A phenylalanine on a helix of the flagellar basal body rod protein FlgB offers its ring to a binder, in the middle of a long, mostly hydrophobic surface with an aspartate-bearing loop at one end.

The target sequence is: MIHLDDALGVHPKVVQFRLDRAAVLSSNIANVDTPNYKAMDLKFDAILSGIGNSKDWHIDTAAQFRIPVQRTRDGNTVELENEQARFAKNVMDYHQSLAFLQSKINGIKTAIKGQ

The starting design, an 80-residue minibinder that meets it with two helices, is: SNFILDKLKKFKDIVNEPLDKAQRKIRRLKKELKENPGDPEKSERIKRELRRAKRRAIIFKMGSEAASVLIESEEAELEQ

The structures here, and every verdict on binding, are computed rather than measured. Each round makes changes to the best binder so far, called the incumbent.

Q: Binder Arg56 lies against target Ile29, Ala30 and Val32 and forms a salt bridge with Asp33. Does Arg56 to Gly reduce affinity?

A: No, predicted affinity increases, and this variant becomes the incumbent. Gly56 only grazes target Ile29 and Gln84, but binder Arg52 now reaches target Leu80. Losing the long side chain may let the helix settle better, even though binder Glu49 comes near the like-charged target Asp33.

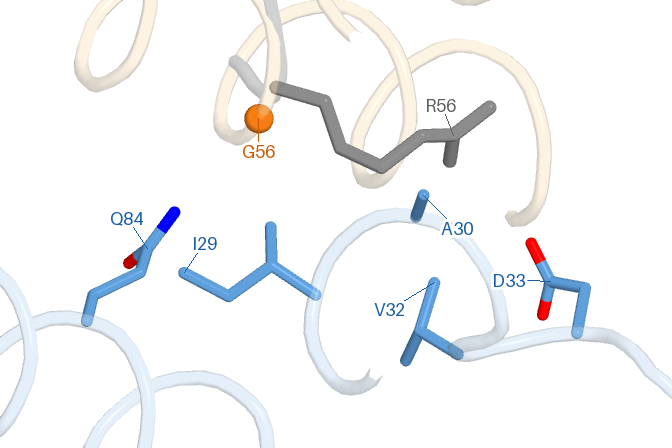
Arg56 to Gly, with the old side chain gray, the new one orange, and target residues including Ile29, Val32 and Asp33 blue. These views use one predicted model apiece and draw its polar contacts as dashes; a bond that most other predictions lack is treated as absent in the text.

Q: Binder Lys7 touches target Val15 and Leu98 and hydrogen-bonds to Gln16 and Tyr94, while binder Phe60 covers target Ser26 and Ile29. Would you keep Lys7 to Val with Phe60 to Gln?

A: Drop it; predicted binding suffers badly. No reliable arrangement of the complex emerges. A polar amide may replace the ring poorly, but either change could be responsible.

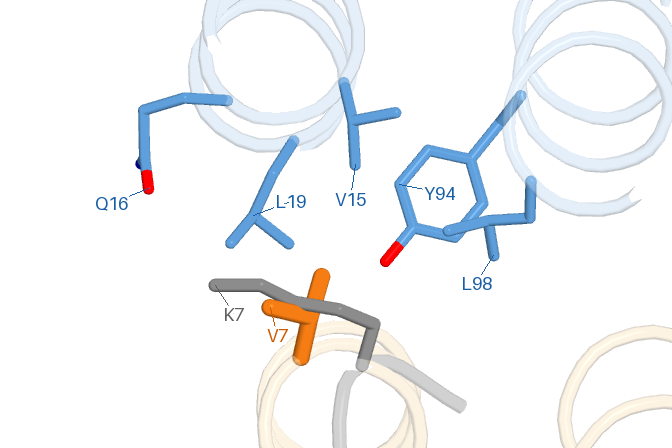
Lys7 to Val beside target Val15, Gln16 and Tyr94.

Q: Starting from those same contacts, what happens if we go with Lys7 to Tyr and Phe60 to Tyr?

A: Predicted binding is roughly unchanged, and the incumbent stays. The binder sits differently, with Tyr7 on target Leu4 and Leu8, and Tyr60 on target Leu19 and Ala23, hydrogen-bonded to Asp20. That says little about either tyrosine in the original arrangement.

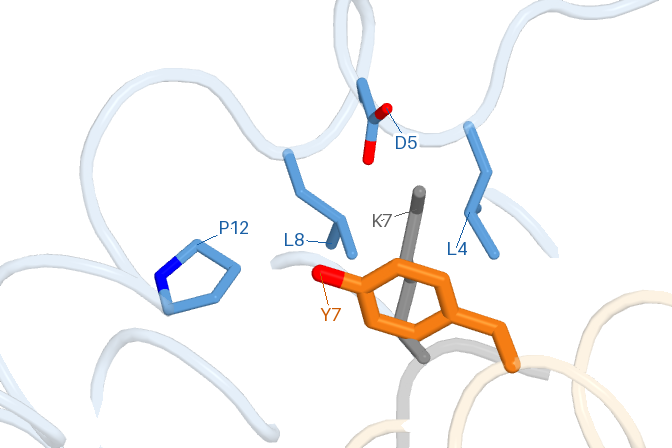
Overlay of Lys7 to Tyr near target Leu4 and Leu8.

Q: Binder Ile14 rests on target Leu19 and Ala23, and binder Lys7 still on target Val15 and Leu98. Briefly: Lys7 to Tyr plus Ile14 to Val, and binding?

A: The pair improves it in the model, and both carry forward. Tyr7 gives up the bond to target Gln16 but adds Leu101, Val14 adds target Ala22, and binder Pro18 meets target Ser26. Broader nonpolar packing probably outweighs the lost hydrogen bonds, which include binder Ser1's to target Gln102.

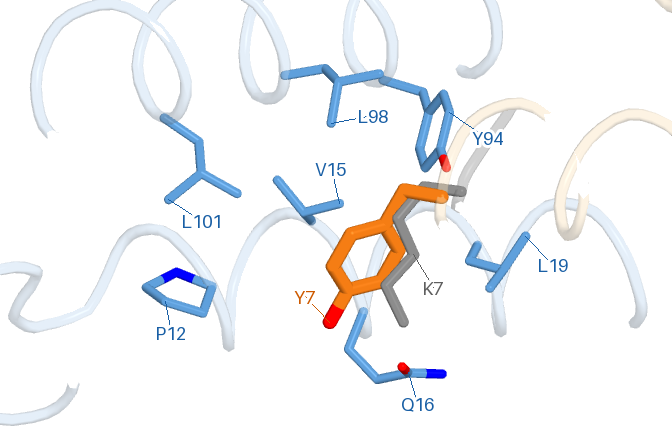
Lys7 to Tyr among target Val15, Tyr94, Leu98 and Leu101.

Q: Binder Ile59 sits against target Gln84 and Phe87. Does Ile59 to Phe reduce affinity?

A: Yes, modelled affinity decreases. The ring keeps Gln84 but loses Phe87, and binder Phe11, Val15 and Leu70 lose target Ala22, Phe87 and His95, respectively. Its bulk may prop the interface apart.

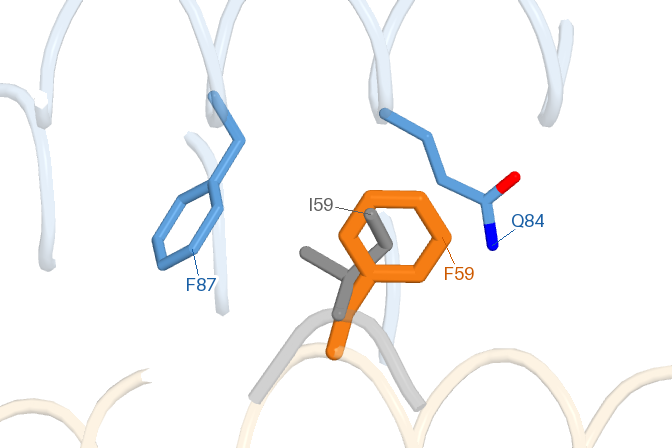
Ile59 to Phe beside target Gln84 and Phe87.

Q: Binder Ile4 contacts target Leu98, Leu101 and Gln102, and binder Pro18 contacts target Ser26. Would you keep Ile4 to Phe with Pro18 to Leu?

A: Drop it; computed binding falls sharply. The binder has no dependable placement, so crowding by the larger side chains is only a guess.

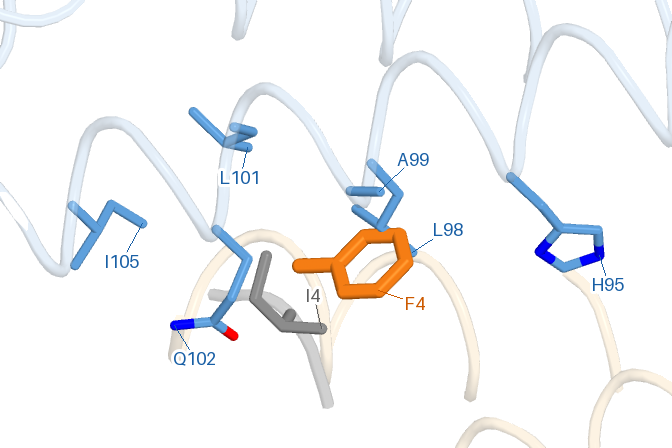
Overlay of Ile4 to Phe near target Leu98, Leu101 and Gln102.

Q: Binder Lys10 and Val14 share target Leu19, and the valine also meets Ala22 and Ala23. What happens with Lys10 to Trp and Val14 to Leu?

A: Predicted binding gets much weaker, with no clear docking. This patch may lack room for the added bulk of one or both.

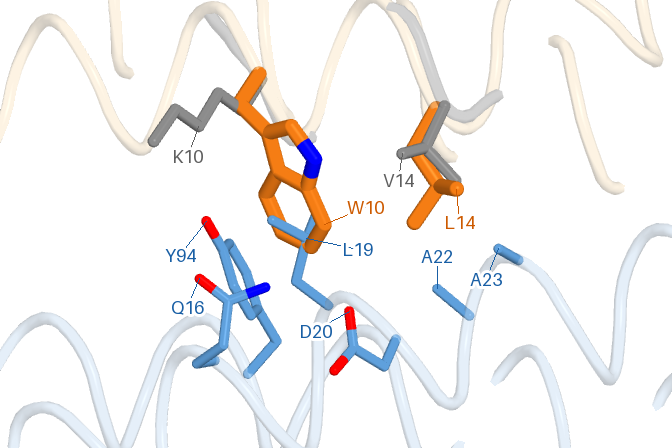
Overlay of Lys10 to Trp and Val14 to Leu near target Leu19, Ala22 and Ala23.

Q: Binder Arg55 hydrogen-bonds to target Gln84 through both backbone and side chain. Briefly: Arg55 to His and binding?

A: It impairs predicted binding. His55 merely brushes Gln84, probably because it lacks arginine's reach and flexibility.

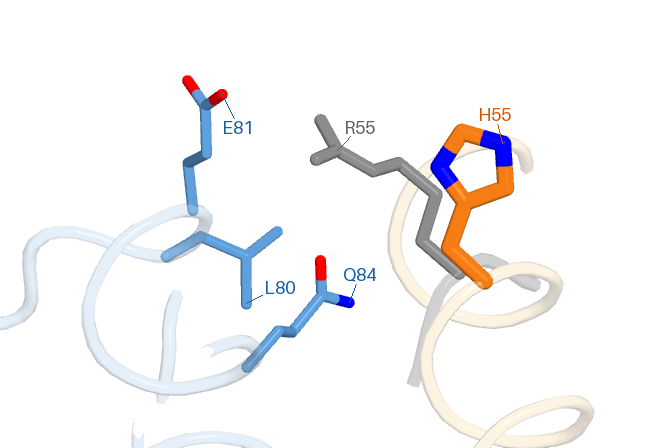
Arg55 to His beside target Leu80, Glu81 and Gln84.

Q: Binder Ser1 skims target Lys109, while binder Arg52 lies on target Val32 and Leu80 and pairs with Asp33. Do Ser1 to Trp and Arg52 to Trp reduce affinity?

A: Yes, expected affinity drops steeply, and the complex is poorly defined. Tryptophan cannot form the salt bridge, a plausible cost, although the change at position 1 may contribute.

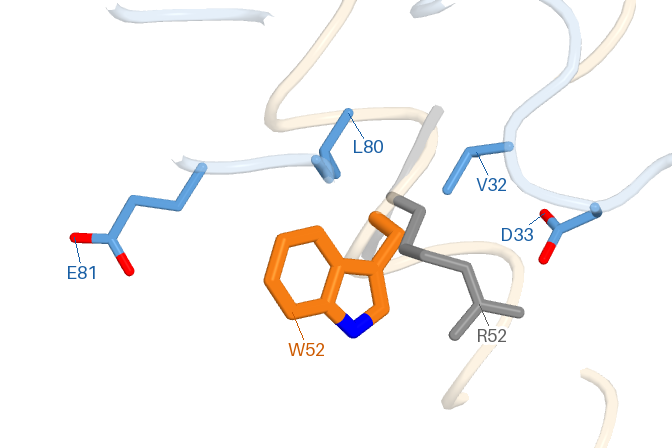
Overlay of Arg52 to Trp near target Val32, Asp33 and Leu80.

Q: Binder Ile59 still touches target Gln84 and Phe87. Would you keep Ile59 to Tyr?

A: Drop it; modelled binding suffers. Tyr59 retains both partners and adds target Ala88, so the contacts do not explain the loss. With phenylalanine also losing, this position seems to prefer isoleucine to an aromatic ring.

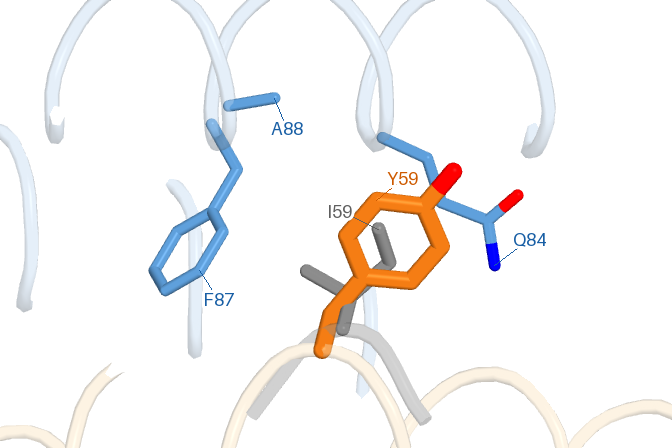
Ile59 to Tyr beside target Gln84, Phe87 and Ala88.

Q: Binder Tyr7 covers target Val15, Leu98 and Leu101, and binder Phe11 covers target Leu19, Ala22, Val91 and Tyr94. What happens with Tyr7 to His and Phe11 to Met?

A: Computed binding gets far weaker, and no trustworthy structure results. The two large rings likely bridge the target's helices in a way that polar histidine and flexible methionine together cannot.

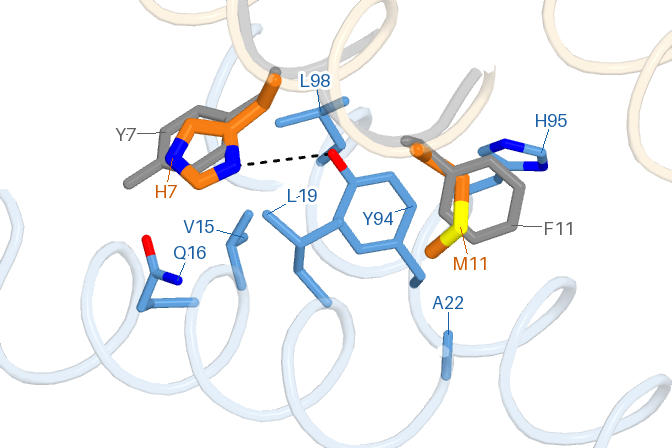
Tyr7 to His and Phe11 to Met near target Val15, Leu19 and Tyr94.

Q: Binder Gly56 lightly touches target Ile29 and Gln84, next to binder Ile59 on target Gln84 and Phe87. Briefly: Gly56 to His plus Ile59 to Tyr, and binding?

A: The pair severely impairs predicted binding and leaves the placement uncertain. Tyr59 alone costs less, which suggests that refilling position 56 adds to the harm.

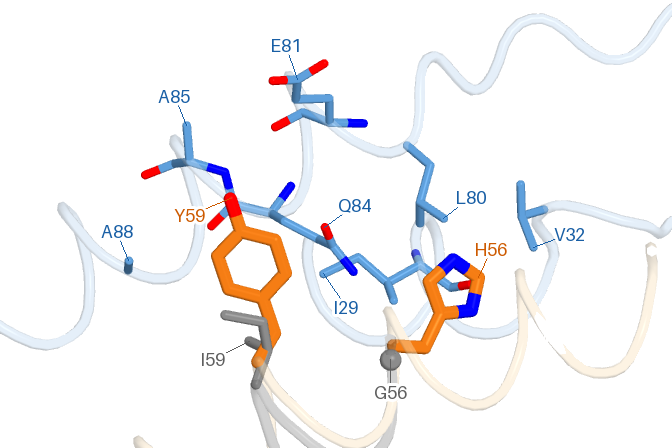
Overlay of Gly56 to His and Ile59 to Tyr near target Ile29, Leu80 and Gln84.

Q: Binder Arg55 bonds to target Gln84, and binder Phe60 nestles among target Ser26, Ile29 and Phe87. Do Arg55 to His and Phe60 to Trp reduce affinity?

A: Yes, predicted affinity decreases greatly, with no credible docking. The loss exceeds that of His55 alone, so tryptophan may be too large here.

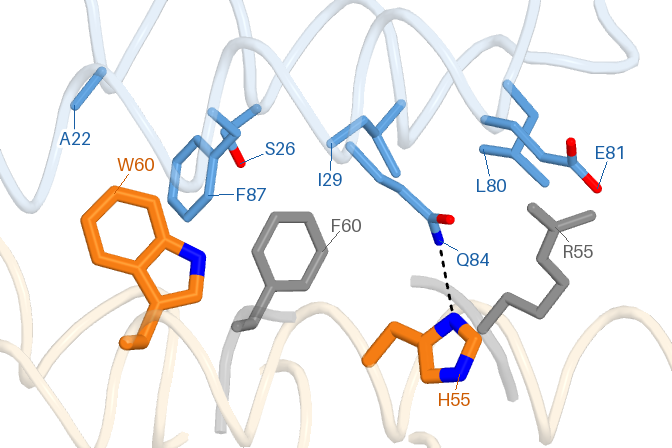
Arg55 to His and Phe60 to Trp near target Ile29, Gln84 and Phe87.

Q: Binder Phe3 touches target Ile105, and binder Phe60 still meets target Ser26, Ile29 and Phe87. Would you keep Phe3 to Leu with Phe60 to Leu?

A: Keep it; predicted binding improves greatly, making this the incumbent. Both leucines retain those partners. Binder Pro18 gains target Ser27, and binder Lys21 and Lys25 hydrogen-bond to target Asn31 and the Val32 backbone, respectively. Target Asp33 loses a salt bridge with binder Lys25 but also the repulsion from Glu49, and binder Ile4 leaves target Leu98. Smaller side chains may allow a closer fit, though neither change can be credited alone.

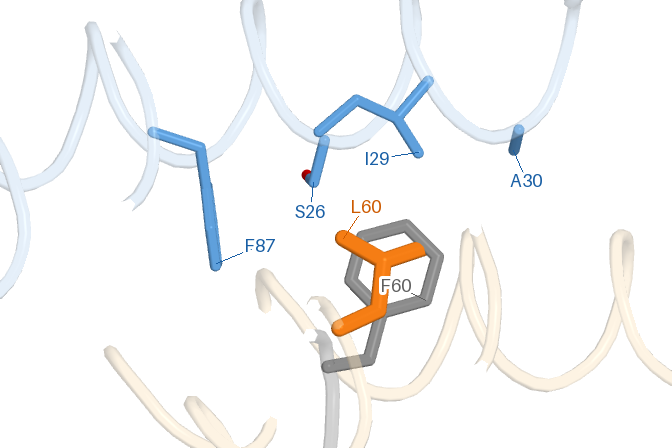
Phe60 to Leu among target Ser26, Ile29 and Phe87.

Q: Binder Asp6 has no consistent target partner, while binder Val14 meets target Leu19, Ala22 and Ala23. What happens with Asp6 to Ala and Val14 to Ile?

A: Very little; computed binding holds, and the incumbent stays. Ala6 also lacks a partner, and Ile14 loses target Ala22. Binder Ser1 gains a hydrogen bond to target Gln102 as binder Pro18 leaves target Ser27, perhaps an even trade.

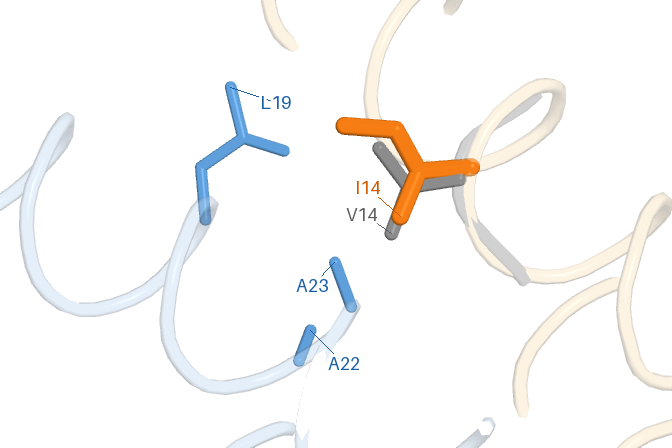
Val14 to Ile beside target Leu19, Ala22 and Ala23.

Q: Binder Arg52 engages target Val32, Asp33 and Leu80, and binder Leu60 engages target Ser26, Ile29 and Phe87. Briefly: Arg52 to His plus Leu60 to Thr, and binding?

A: They strongly impair it in the model. The binder shifts, His52 moves onto target Ile29 and Ala30, and Thr60 scarcely reaches target Leu19. Binder Lys21 and Lys25 lose their hydrogen bonds. Removing a salt bridge and a hydrophobic anchor together probably unseats this end.

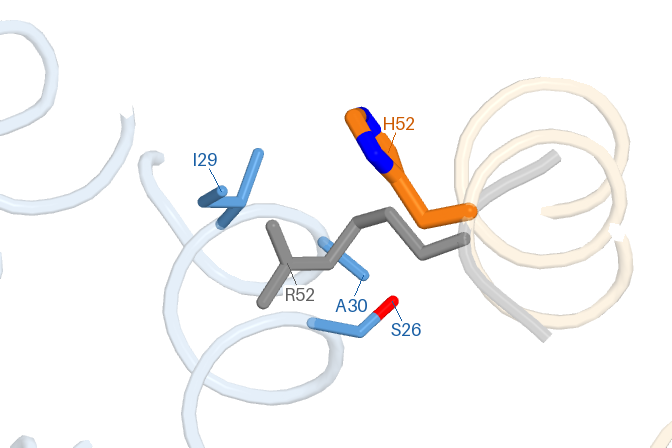
Overlay of Arg52 to His near target Ser26, Ile29 and Ala30.

Q: With binder Val14 on target Leu19, Ala22 and Ala23, does Val14 to Ile alone reduce affinity?

A: No, predicted affinity seems steady, and valine stays. Ile14 keeps target Leu19 and Ala23, while binder Pro18 again leaves target Ser27. This hints that Tyr7 drives the earlier joint gain, although the binder has since changed elsewhere.

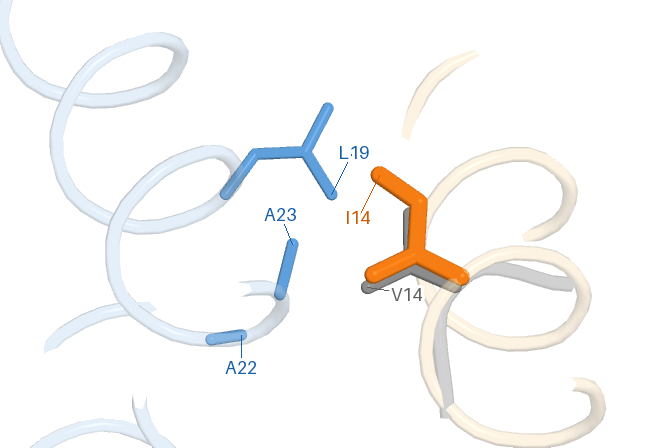
Val14 to Ile facing target Leu19, Ala22 and Ala23.

Q: Binder Ala53 just grazes target Val32, and the backbone of binder Arg55 bonds to target Gln84. Would you keep Ala53 to Leu with Arg55 to Leu?

A: Drop it; expected binding suffers heavily. The binder docks differently, with Leu53 lacking a stable partner and Leu55 on target Ser26, Ile29 and Phe87. The new hydrophobic surface may compete for the spot that binder Leu60 normally fills.

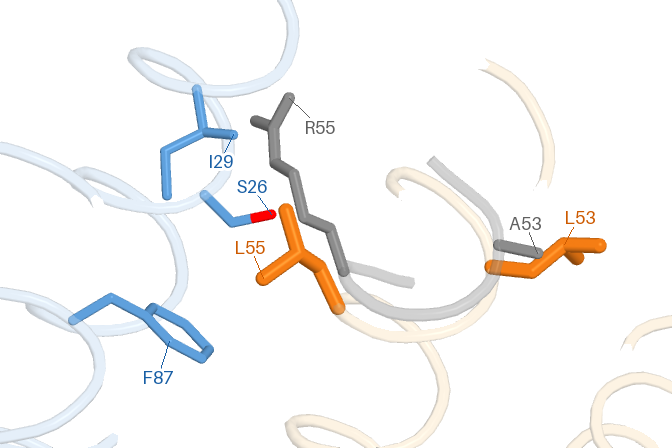
Overlay of Ala53 to Leu and Arg55 to Leu with target Ser26, Ile29 and Phe87.

Q: Binder Lys21 hydrogen-bonds to target Asn31. What happens with Lys21 to Gln?

A: Predicted binding is about the same, so the incumbent stays. Gln21 keeps the bond, and binder Leu3 adds target Leu101. A neutral partner apparently serves Asn31 as well as a charged one.

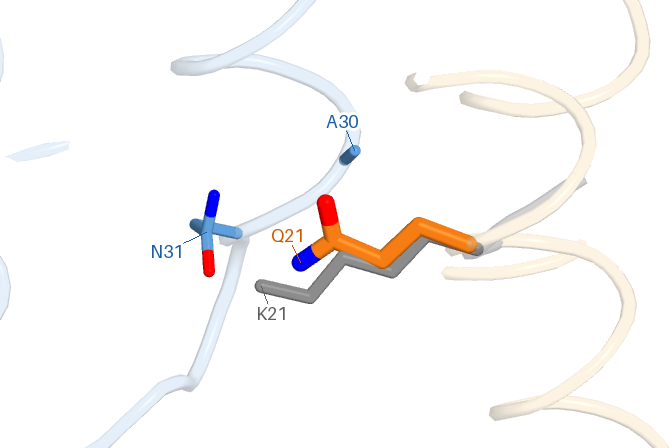
Lys21 to Gln beside target Ala30 and Asn31.

The best design overall carries Phe3 to Leu, Lys7 to Tyr, Ile14 to Val, Arg56 to Gly and Phe60 to Leu, and is predicted to bind far better than the start.

Its sequence is: SNLILDYLKKFKDVVNEPLDKAQRKIRRLKKELKENPGDPEKSERIKRELRRAKRGAIILKMGSEAASVLIESEEAELEQ

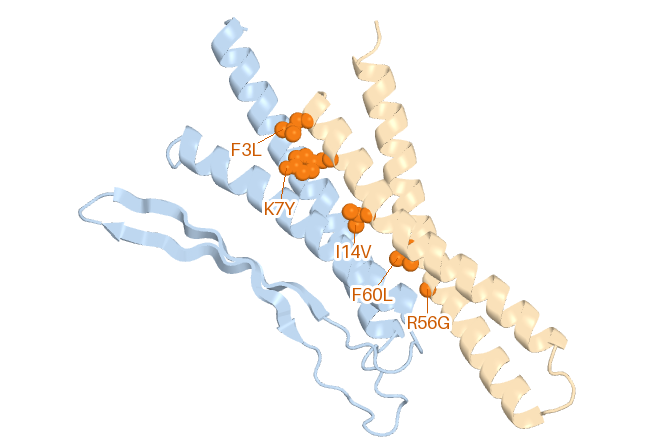
The whole final complex, target pale blue and binder pale orange, with side chains that differ from the start as orange spheres.

On the binder's first helix, the predictions favor a hydrophobic stripe. Aromatic Tyr7 and Phe11 span target Val15, Leu19, Tyr94 and Leu98, flanked by aliphatic Leu3, Ile4 and either valine or isoleucine at 14. On the second helix, they favor glycine at 56 and medium-sized aliphatic Ile59 and Leu60 against target Ile29 and Phe87. Polar contacts complete the interface: binder Arg52 with target Asp33, binder Arg55 with target Gln84, and lysine or glutamine at 21 with target Asn31.

The predictions disfavor aromatic rings at binder position 59 and histidine at 55. Less certainly, since these changes come in pairs, they also argue against tryptophan, glutamine or threonine at 60, replacing Arg52, and crowding the first helix with larger side chains.